User: The target is a transcriptional regulator from Thermoprotei.

Target sequence: MGLVSSLSDKVAEVLSSKTRVKILKLLCEHGSLNISAIVRLTKLNHKVVKKGLQYLIEQGVIYEISLGRVKTYRLNPANPVARVIYELFTS

Starting antibody Fv, numbered sequentially along each chain: VH: QVQLQQPGAELVKPGASVKLSCKASGYTFTKYFMNWVKQRPGQGLEWIGNILELFDYTNYNERFKSKATLTVDTSSSTAYMQLSSLTSDDSAVYYCARLGLLSPSSSYWGQGTLVTVSA VL: EIVMTQAAPSVPVTPGESVSISCRSSKSLSDSIIGSLLYWFLQRPGQSPQLLIYRASNRASGVPDRFSGSGSGTAFTLRISRVEAEDVGVYYCLQLHDTPLTFGAGTKLELK

Co-folded model of the target and the binder:
Amino acid sequence: MGLVSSLSDKVAEVLSSKTRVKILKLLCEHGSLNISAIVRLTKLNHKVVKKGLQYLIEQGVIYEISLGRVKTYRLNPANPVARVIYELFTS
Amino acid sequence: QVQLQQPGAELVKPGASVKLSCKASGYTFTKYFMNWVKQRPGQGLEWIGNILELFDYTNYNERFKSKATLTVDTSSSTAYMQLSSLTSDDSAVYYCARLGLLSPSSSYWGQGTLVTVSA
Amino acid sequence: EIVMTQAAPSVPVTPGESVSISCRSSKSLSDSIIGSLLYWFLQRPGQSPQLLIYRASNRASGVPDRFSGSGSGTAFTLRISRVEAEDVGVYYCLQLHDTPLTFGAGTKLELK
Repeated sequence: MGLVSSLSDKVAEVLSSKTRVKILKLLCEHGSLNISAIVRLTKLNHKVVKKGLQYLIEQGVIYEISLGRVKTYRLNPANPVARVIYELFTS
Repeated sequence: QVQLQQPGAELVKPGASVKLSCKASGYTFTKYFMNWVKQRPGQGLEWIGNILELFDYTNYNERFKSKATLTVDTSSSTAYMQLSSLTSDDSAVYYCARLGLLSPSSSYWGQGTLVTVSA
Repeated sequence: EIVMTQAAPSVPVTPGESVSISCRSSKSLSDSIIGSLLYWFLQRPGQSPQLLIYRASNRASGVPDRFSGSGSGTAFTLRISRVEAEDVGVYYCLQLHDTPLTFGAGTKLELK
């Protein structure tokens, strides 16, 4: 069980879904996006994207920002898992 | 080639503020953290905080939260740190640094700015 | 906040000797694949810090092979074999695992 708690184990689990990889690559490139932009750019259906976003929020890898009725999503740099992922996708 | 340029020195009066600059070149400025580090004469290194423009993200060491304000000017690729209400305890060298997590090619330091607070 | 402890404030050395500099963290920095997020810097007199070792055991580009890092968990060591005059300065460990990012107090390497 110690291996499940390591940074690399958590990174591997987060990146084990193609949906989550696509979402994270977009956020690393664009900074923040709303769900409509993520759906359009990934070409995935809305339910799949929403589920991926919910998982990433639950793991503390991303967070949601509300600007009035508009909700956007960003990587959470306070989380070391997110920092590792960011460096992997930023070269 | 990555460079971080800082002015060499600033002489300031107690109670004033100073705005230190760090001009970056050789990389995509908005996509990397800029860190600020304090070193008092003859003493160790303290992390002040960092800023990442892409995420509109700023994080401060709690000890510096009321002292330092980090900003950026994207058009000039320059990071700034304003130090307020200066006292003699603020006399130090202040570095800007890009600190890589995974790769050594992402670790670069400015030459530091010596701030001297003198009546 | 992760406290980084370098117990020795200075280490005297004769050129050609080998020395070890220790650093301990208050929290485990372990990761078996990416390495511990523990970094060693050398600050020579009048200079900015220079990265020597990243992720506990990897030498940075251009760093001589007489520098090596080891350790995991909470205990880390920088080894310098056959110390040279240009190795004089203050050695700092730094952790990038949690914010605030924290340095050890430094260990000064001095020639006898």

Reply: The structures and effects described here come from a prediction model, so real binding may differ.

User: With H: and L: marking the heavy and light chains, and target residues unprefixed, what do H:L102F and L:L96M do?

Reply: Predicted binding is essentially unchanged. In CDR-H3, the phenylalanine keeps leucine's contact with E87 and L88 and reaches V84, but loses the backbone hydrogen bond to E87. L:M96 retains the backbone bond to R83. The starting sequence remains the working design.

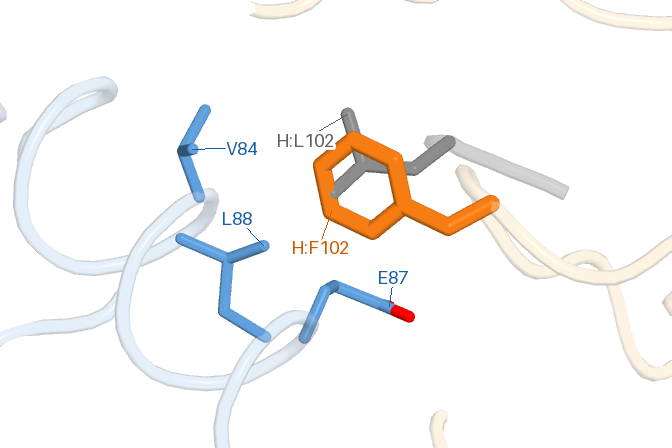
H:L102F beside V84, E87 and L88, with the old side chain gray, the new one orange and target residues blue. These views use one predicted model apiece and draw its polar contacts as dashes; the discussion ignores those that don't recur across predictions.

User: What about H:Y32P with L:D31Q?

Reply: The pair scores far below the working design and cannot be placed reliably on the target. H:Y32 originally rests against T90, while L:D31 in CDR-L1 hydrogen-bonds to S8 and the backbone of L7 and S8. Aspartate suits the exposed amides at a helix's start, and longer, neutral glutamine may not, though the proline could also be responsible.

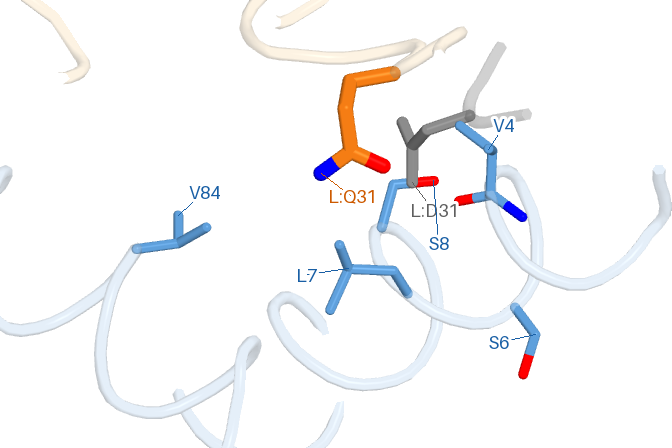
L:D31Q near S6, L7 and S8.

User: Next come H:F33S, H:F55Y, H:D56N and H:L101E.

Reply: The predicted loss is large, with no dependable complex. In the working design, H:F33 touches P77, H:F55 nestles among G31, L75, P77 and Y86, and H:L101 lies against R83, V84 and E87. Added polarity may suit these sites poorly, especially glutamate beside E87.

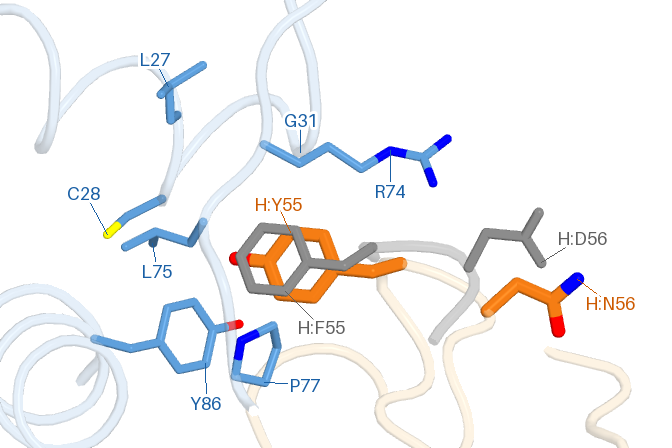
H:F55Y and H:D56N overlaid on the earlier pose, near G31, R74, L75, P77 and Y86.

User: And H:K31R with L:T99V?

Reply: Predicted binding is improved, and this becomes the working design. In CDR-H1, lysine's salt bridge with E29 gives way to arginine's hydrogen bonds with the backbone of C28 and E29, while the backbone bond to Y86 persists. Arginine's broad tip suits carbonyls at a helix's end. In CDR-L3, threonine only grazes R83, whereas valine makes nonpolar contact with A78. Either substitution could supply the gain.

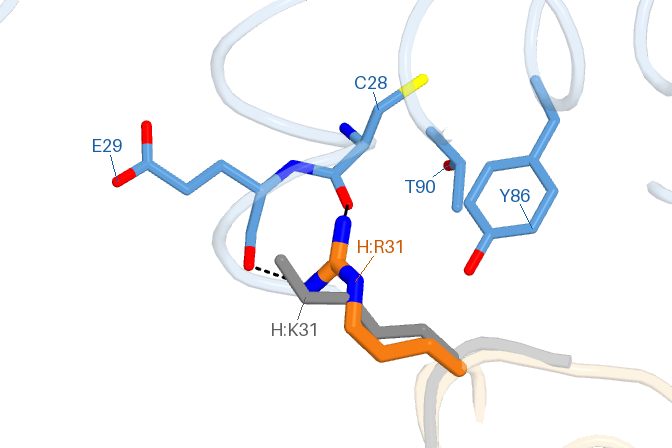
H:K31R with C28, E29, Y86 and T90.

User: How do H:L54K and H:Y57F fare?

Reply: They rank far lower. In CDR-H2, leucine sits against G31 and Y86, but lysine merely brushes E29, and H:R31 loses its bonds to C28 and E29. H:F57 keeps tyrosine's contact with P77, so the lysine is the likelier cause.

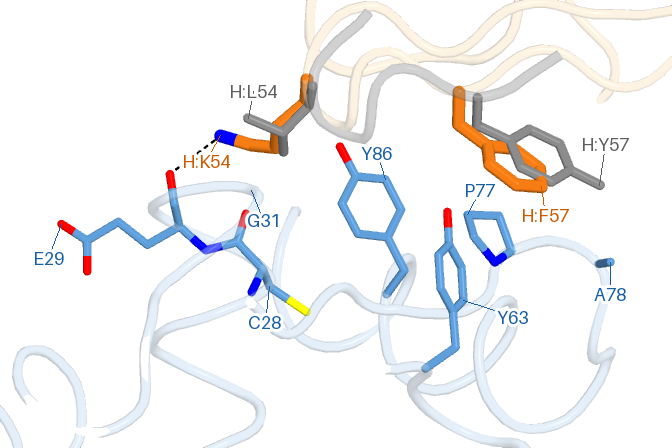
H:L54K and H:Y57F near E29, G31, P77 and Y86.

User: What happens with H:R31G, H:F33I, H:L52G and L:D31S?

Reply: Predicted binding is sharply reduced, and the placement is uncertain. The glycines remove the arginine that bonds to C28 and E29 and the leucine that meets Y86. Serine also removes the carboxylate at S6, L7 and S8. Any of these, or the lost ring at P77, could matter.

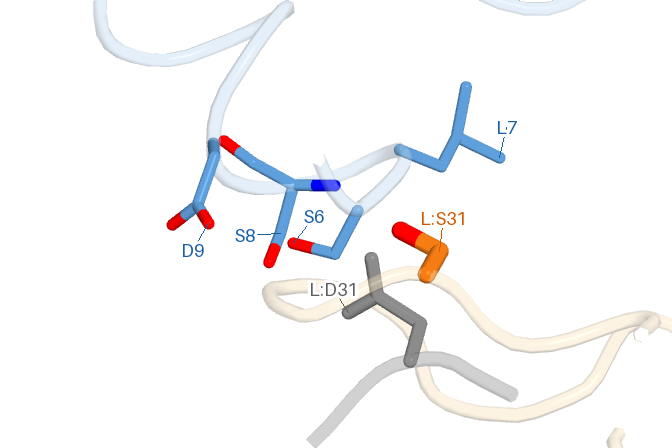
L:D31S superimposed on the earlier pose, beside S6, L7 and S8.

User: Suppose the substitutions are H:Y57W, H:L101H, L:D31H and L:I34R.

Reply: That variant scores far below the working design, without a trustworthy binding mode. H:L101 and L:I34 both contact V84, so polar replacements may spoil a hydrophobic patch. The aspartate at L7 and S8 is also gone, and tryptophan adds bulk near P77.

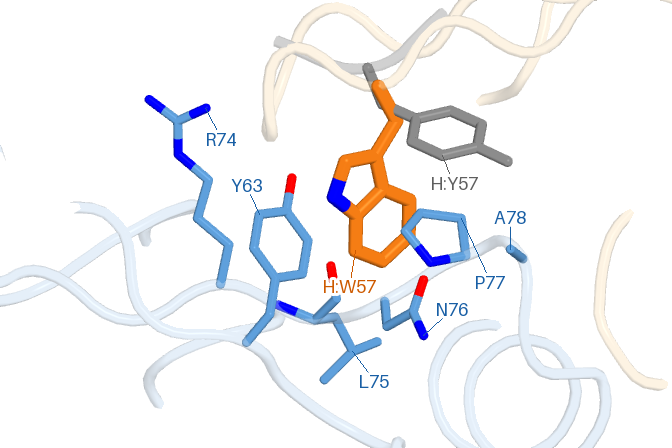
H:Y57W set onto the earlier pose, near Y63, P77 and A78.

User: What of H:Y32W, H:L102E, L:I33N and L:L96E?

Reply: They bring a large predicted loss, and the model cannot settle on an arrangement. H:L102 lies against E87, which might repel a glutamate. The other substitutions alter contacts with T90, S8 and R83, so the cause stays open.

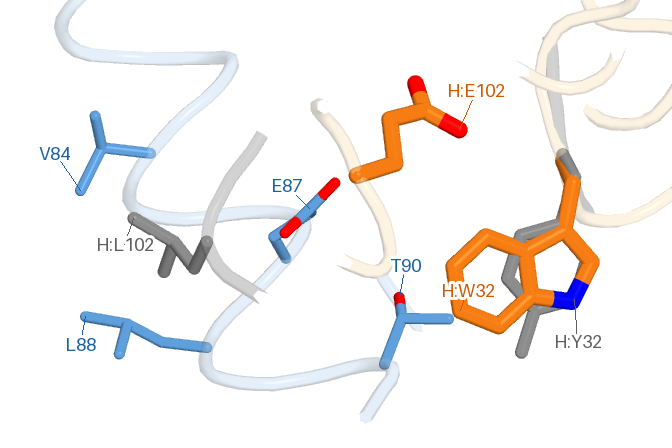
H:L102E and H:Y32W overlaid on the earlier pose, with V84, E87, L88 and T90.

User: And H:L54A with H:L99I?

Reply: This pair ranks far lower. Alanine hardly reaches G31 and Y86, which leucine covers, and L:V99 loses A78 while H:Y57 picks it up. Neither H:L99 nor H:I99 steadily contacts the target. The missing hydrophobic bulk is a plausible cause, although isoleucine could disturb CDR-H3 indirectly.

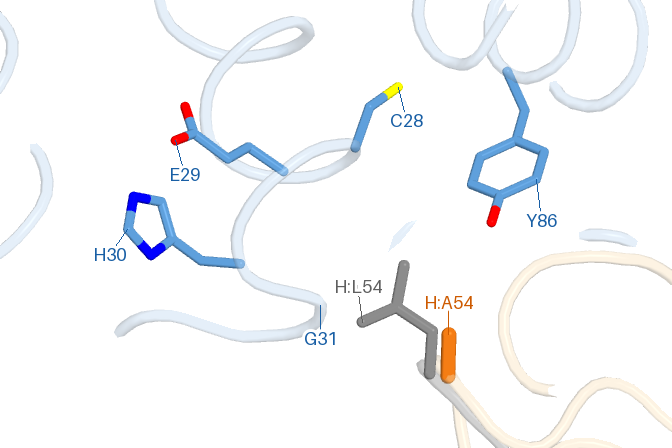
H:L54A beside G31 and Y86.

User: How about H:R31F, H:L54F, H:D56E and L:L96I?

Reply: Predicted binding is greatly reduced, leaving no credible complex. Phenylalanine cannot reproduce arginine's side-chain hydrogen bonds, and H:F54 may crowd G31 and Y86. H:D56 forms a salt bridge with R74 in the working design, which longer glutamate could misalign.

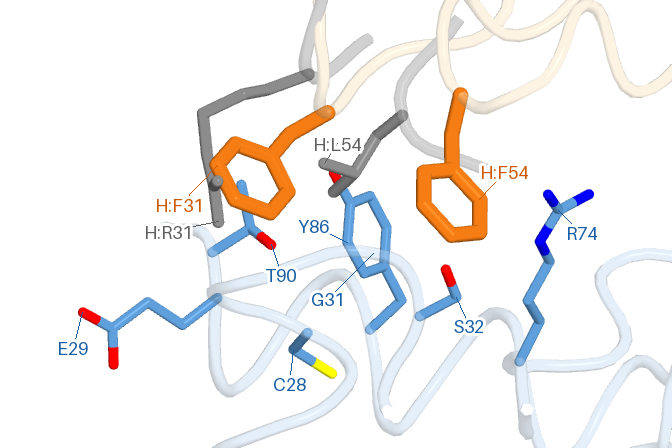
H:R31F and H:L54F placed on the earlier pose, near C28, E29, G31 and Y86.

User: What follows from H:F33D, H:L52F, H:Y57F and L:H97L?

Reply: A predicted gain makes this the new working design. H:D33 gives up P77, but H:F52 reaches it while keeping Y86, and H:F57 extends from P77 to Y63 and A78. L:L97 adds contact with P80 and retains the backbone bond to R83. Meanwhile, the backbone bond of H:F55 moves from R74 to Y63. Aromatic rings fit well against proline, so broader nonpolar coverage probably helps, though no substitution is isolated.

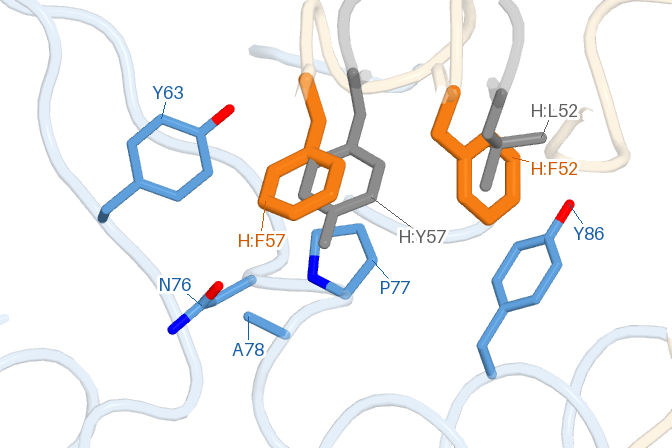
H:Y57F and H:L52F around Y63, P77, A78 and Y86.

User: Now take H:L54I, H:N59Q, H:G100R and L:D98H.

Reply: The variant ranks about level, so the working design stays. Isoleucine keeps G31 and trades Y86 for H30. H:R100 meets E87 and hydrogen-bonds to T90, well beyond glycine's reach, but H:L101 swaps V84 for E87. The other substitutions remain peripheral, and gains and losses may cancel.

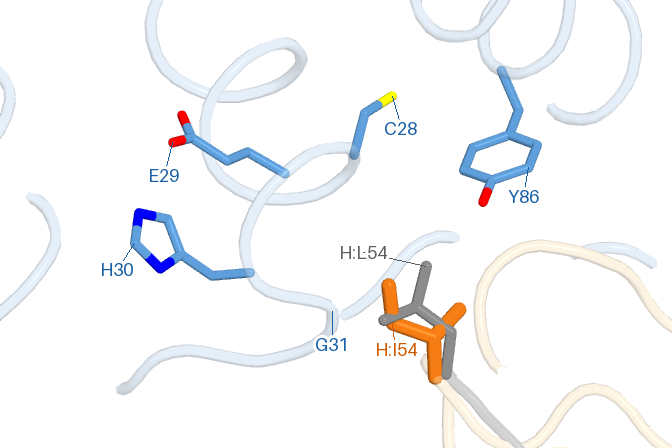
H:L54I near H30, G31 and Y86.

User: What do H:F55E, H:L102S, L:L97H and L:V99D do?

Reply: They score far below the working design, and the complex is too uncertain to inspect. All replace nonpolar side chains: H:F55 in its niche by L75 and P77, H:L102 at E87, L:L97 at P80 and L:V99 at A78. Burying charges instead is probably costly.

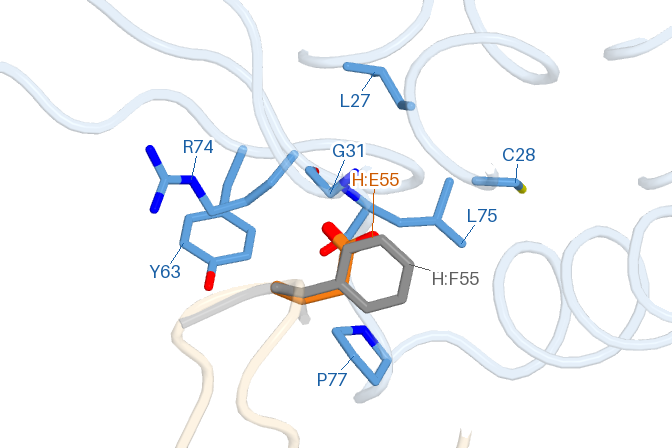
H:F55E superimposed on the earlier pose, among G31, R74, L75 and P77.

User: And H:F29I, H:E53K, H:S107N and L:L101F?

Reply: Predicted binding is improved, and all are carried forward. Unlike the leucine, L:F101 reaches R83, where its ring could favor a cation–π interaction. The heavy-chain positions have no lasting target contact before or after, so the contacts cannot explain any share they have in the gain.

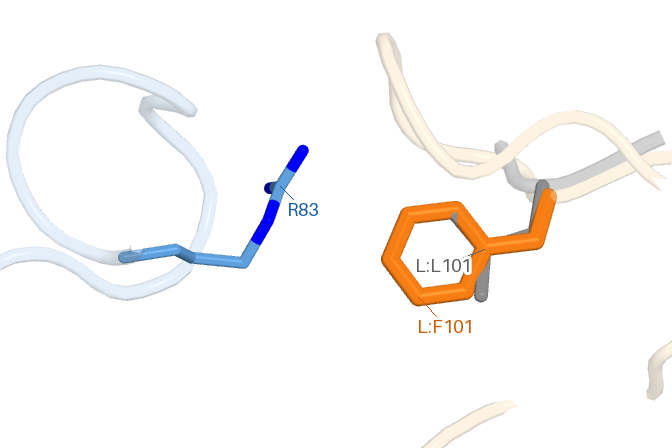
L:L101F next to R83.

User: What about H:F57N with H:L102F?

Reply: There is no clear predicted change, and neither is kept. Asparagine retains P77 but loses Y63 and A78. H:F102 adds V84 while losing the backbone bond to E87, and H:L101 shifts from V84 to E87. The ring of H:F57 thus appears dispensable in this combination.

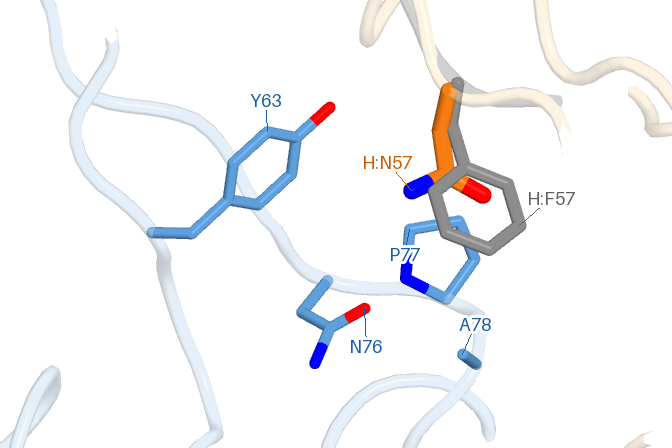
H:F57N near Y63, P77 and A78.

User: How do H:R31P, H:D56S, H:F57L and L:F101S compare?

Reply: They rank lower and are set aside. Proline keeps the backbone bond to Y86 but loses C28 and E29. H:S56 replaces the R74 salt bridge with a hydrogen bond and loses Y63, H:L57 exchanges A78 for N76, and L:S101 leaves R83. New contacts with R83, including a salt bridge from H:D33, apparently do not compensate.

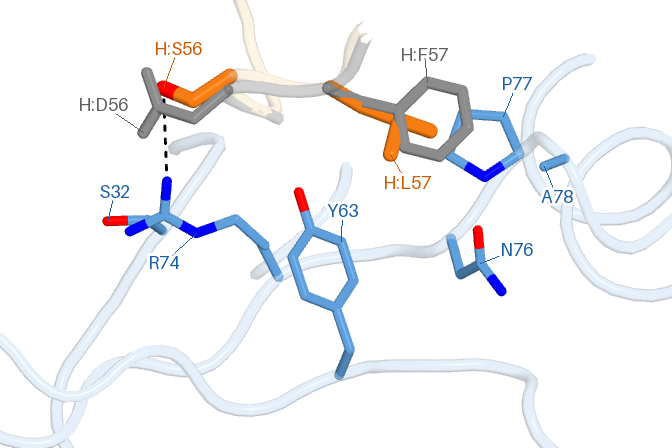
H:F57L and H:D56S with Y63, R74, N76, P77 and A78.

User: Which design is best overall?

Reply: It is the working design formed by H:F29I, H:E53K, H:S107N and L:L101F, which also carries H:K31R, H:F33D, H:L52F, H:Y57F, L:H97L and L:T99V. It ranks far above the start, with a confidently modelled interface.

Its sequence: VH: QVQLQQPGAELVKPGASVKLSCKASGYTITRYDMNWVKQRPGQGLEWIGNIFKLFDFTNYNERFKSKATLTVDTSSSTAYMQLSSLTSDDSAVYYCARLGLLSPSSNYWGQGTLVTVSA VL: EIVMTQAAPSVPVTPGESVSISCRSSKSLSDSIIGSLLYWFLQRPGQSPQLLIYRASNRASGVPDRFSGSGSGTAFTLRISRVEAEDVGVYYCLQLLDVPFTFGAGTKLELK

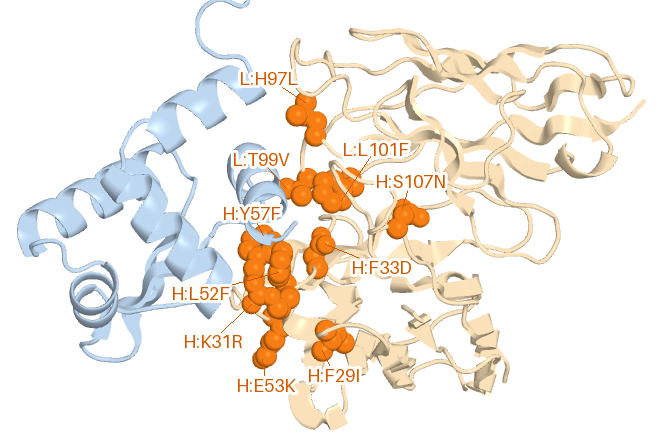
The whole final complex, with the target pale blue, the binder pale orange and side chains that differ from the start as orange spheres.

User: What does this target want from a binder?

Reply: The predictions favor nonpolar coverage of the surface around P77 and Y86, through aromatic H:F52 and H:F55 and a medium-sized aliphatic residue at H:54, with H:57 more tolerant. L:V99 and L:L97 extend that coverage to A78 and P80. Along the helix bearing R83, V84 and E87, they favor hydrophobic H:L101, leucine or phenylalanine at H:102, and the ring of L:F101, supported by backbone hydrogen bonds.

The favored polar anchors are H:R31 at the backbone of C28 and E29, H:D56 at R74, and L:D31 at S6 to S8, flanked by nonpolar L:I33 and L:I34. The predictions argue against shrinking H:54, removing those anchors, or putting charges at H:54, H:55, H:101 or H:102. Because the substitutions come in groups, each single-position preference remains an inference.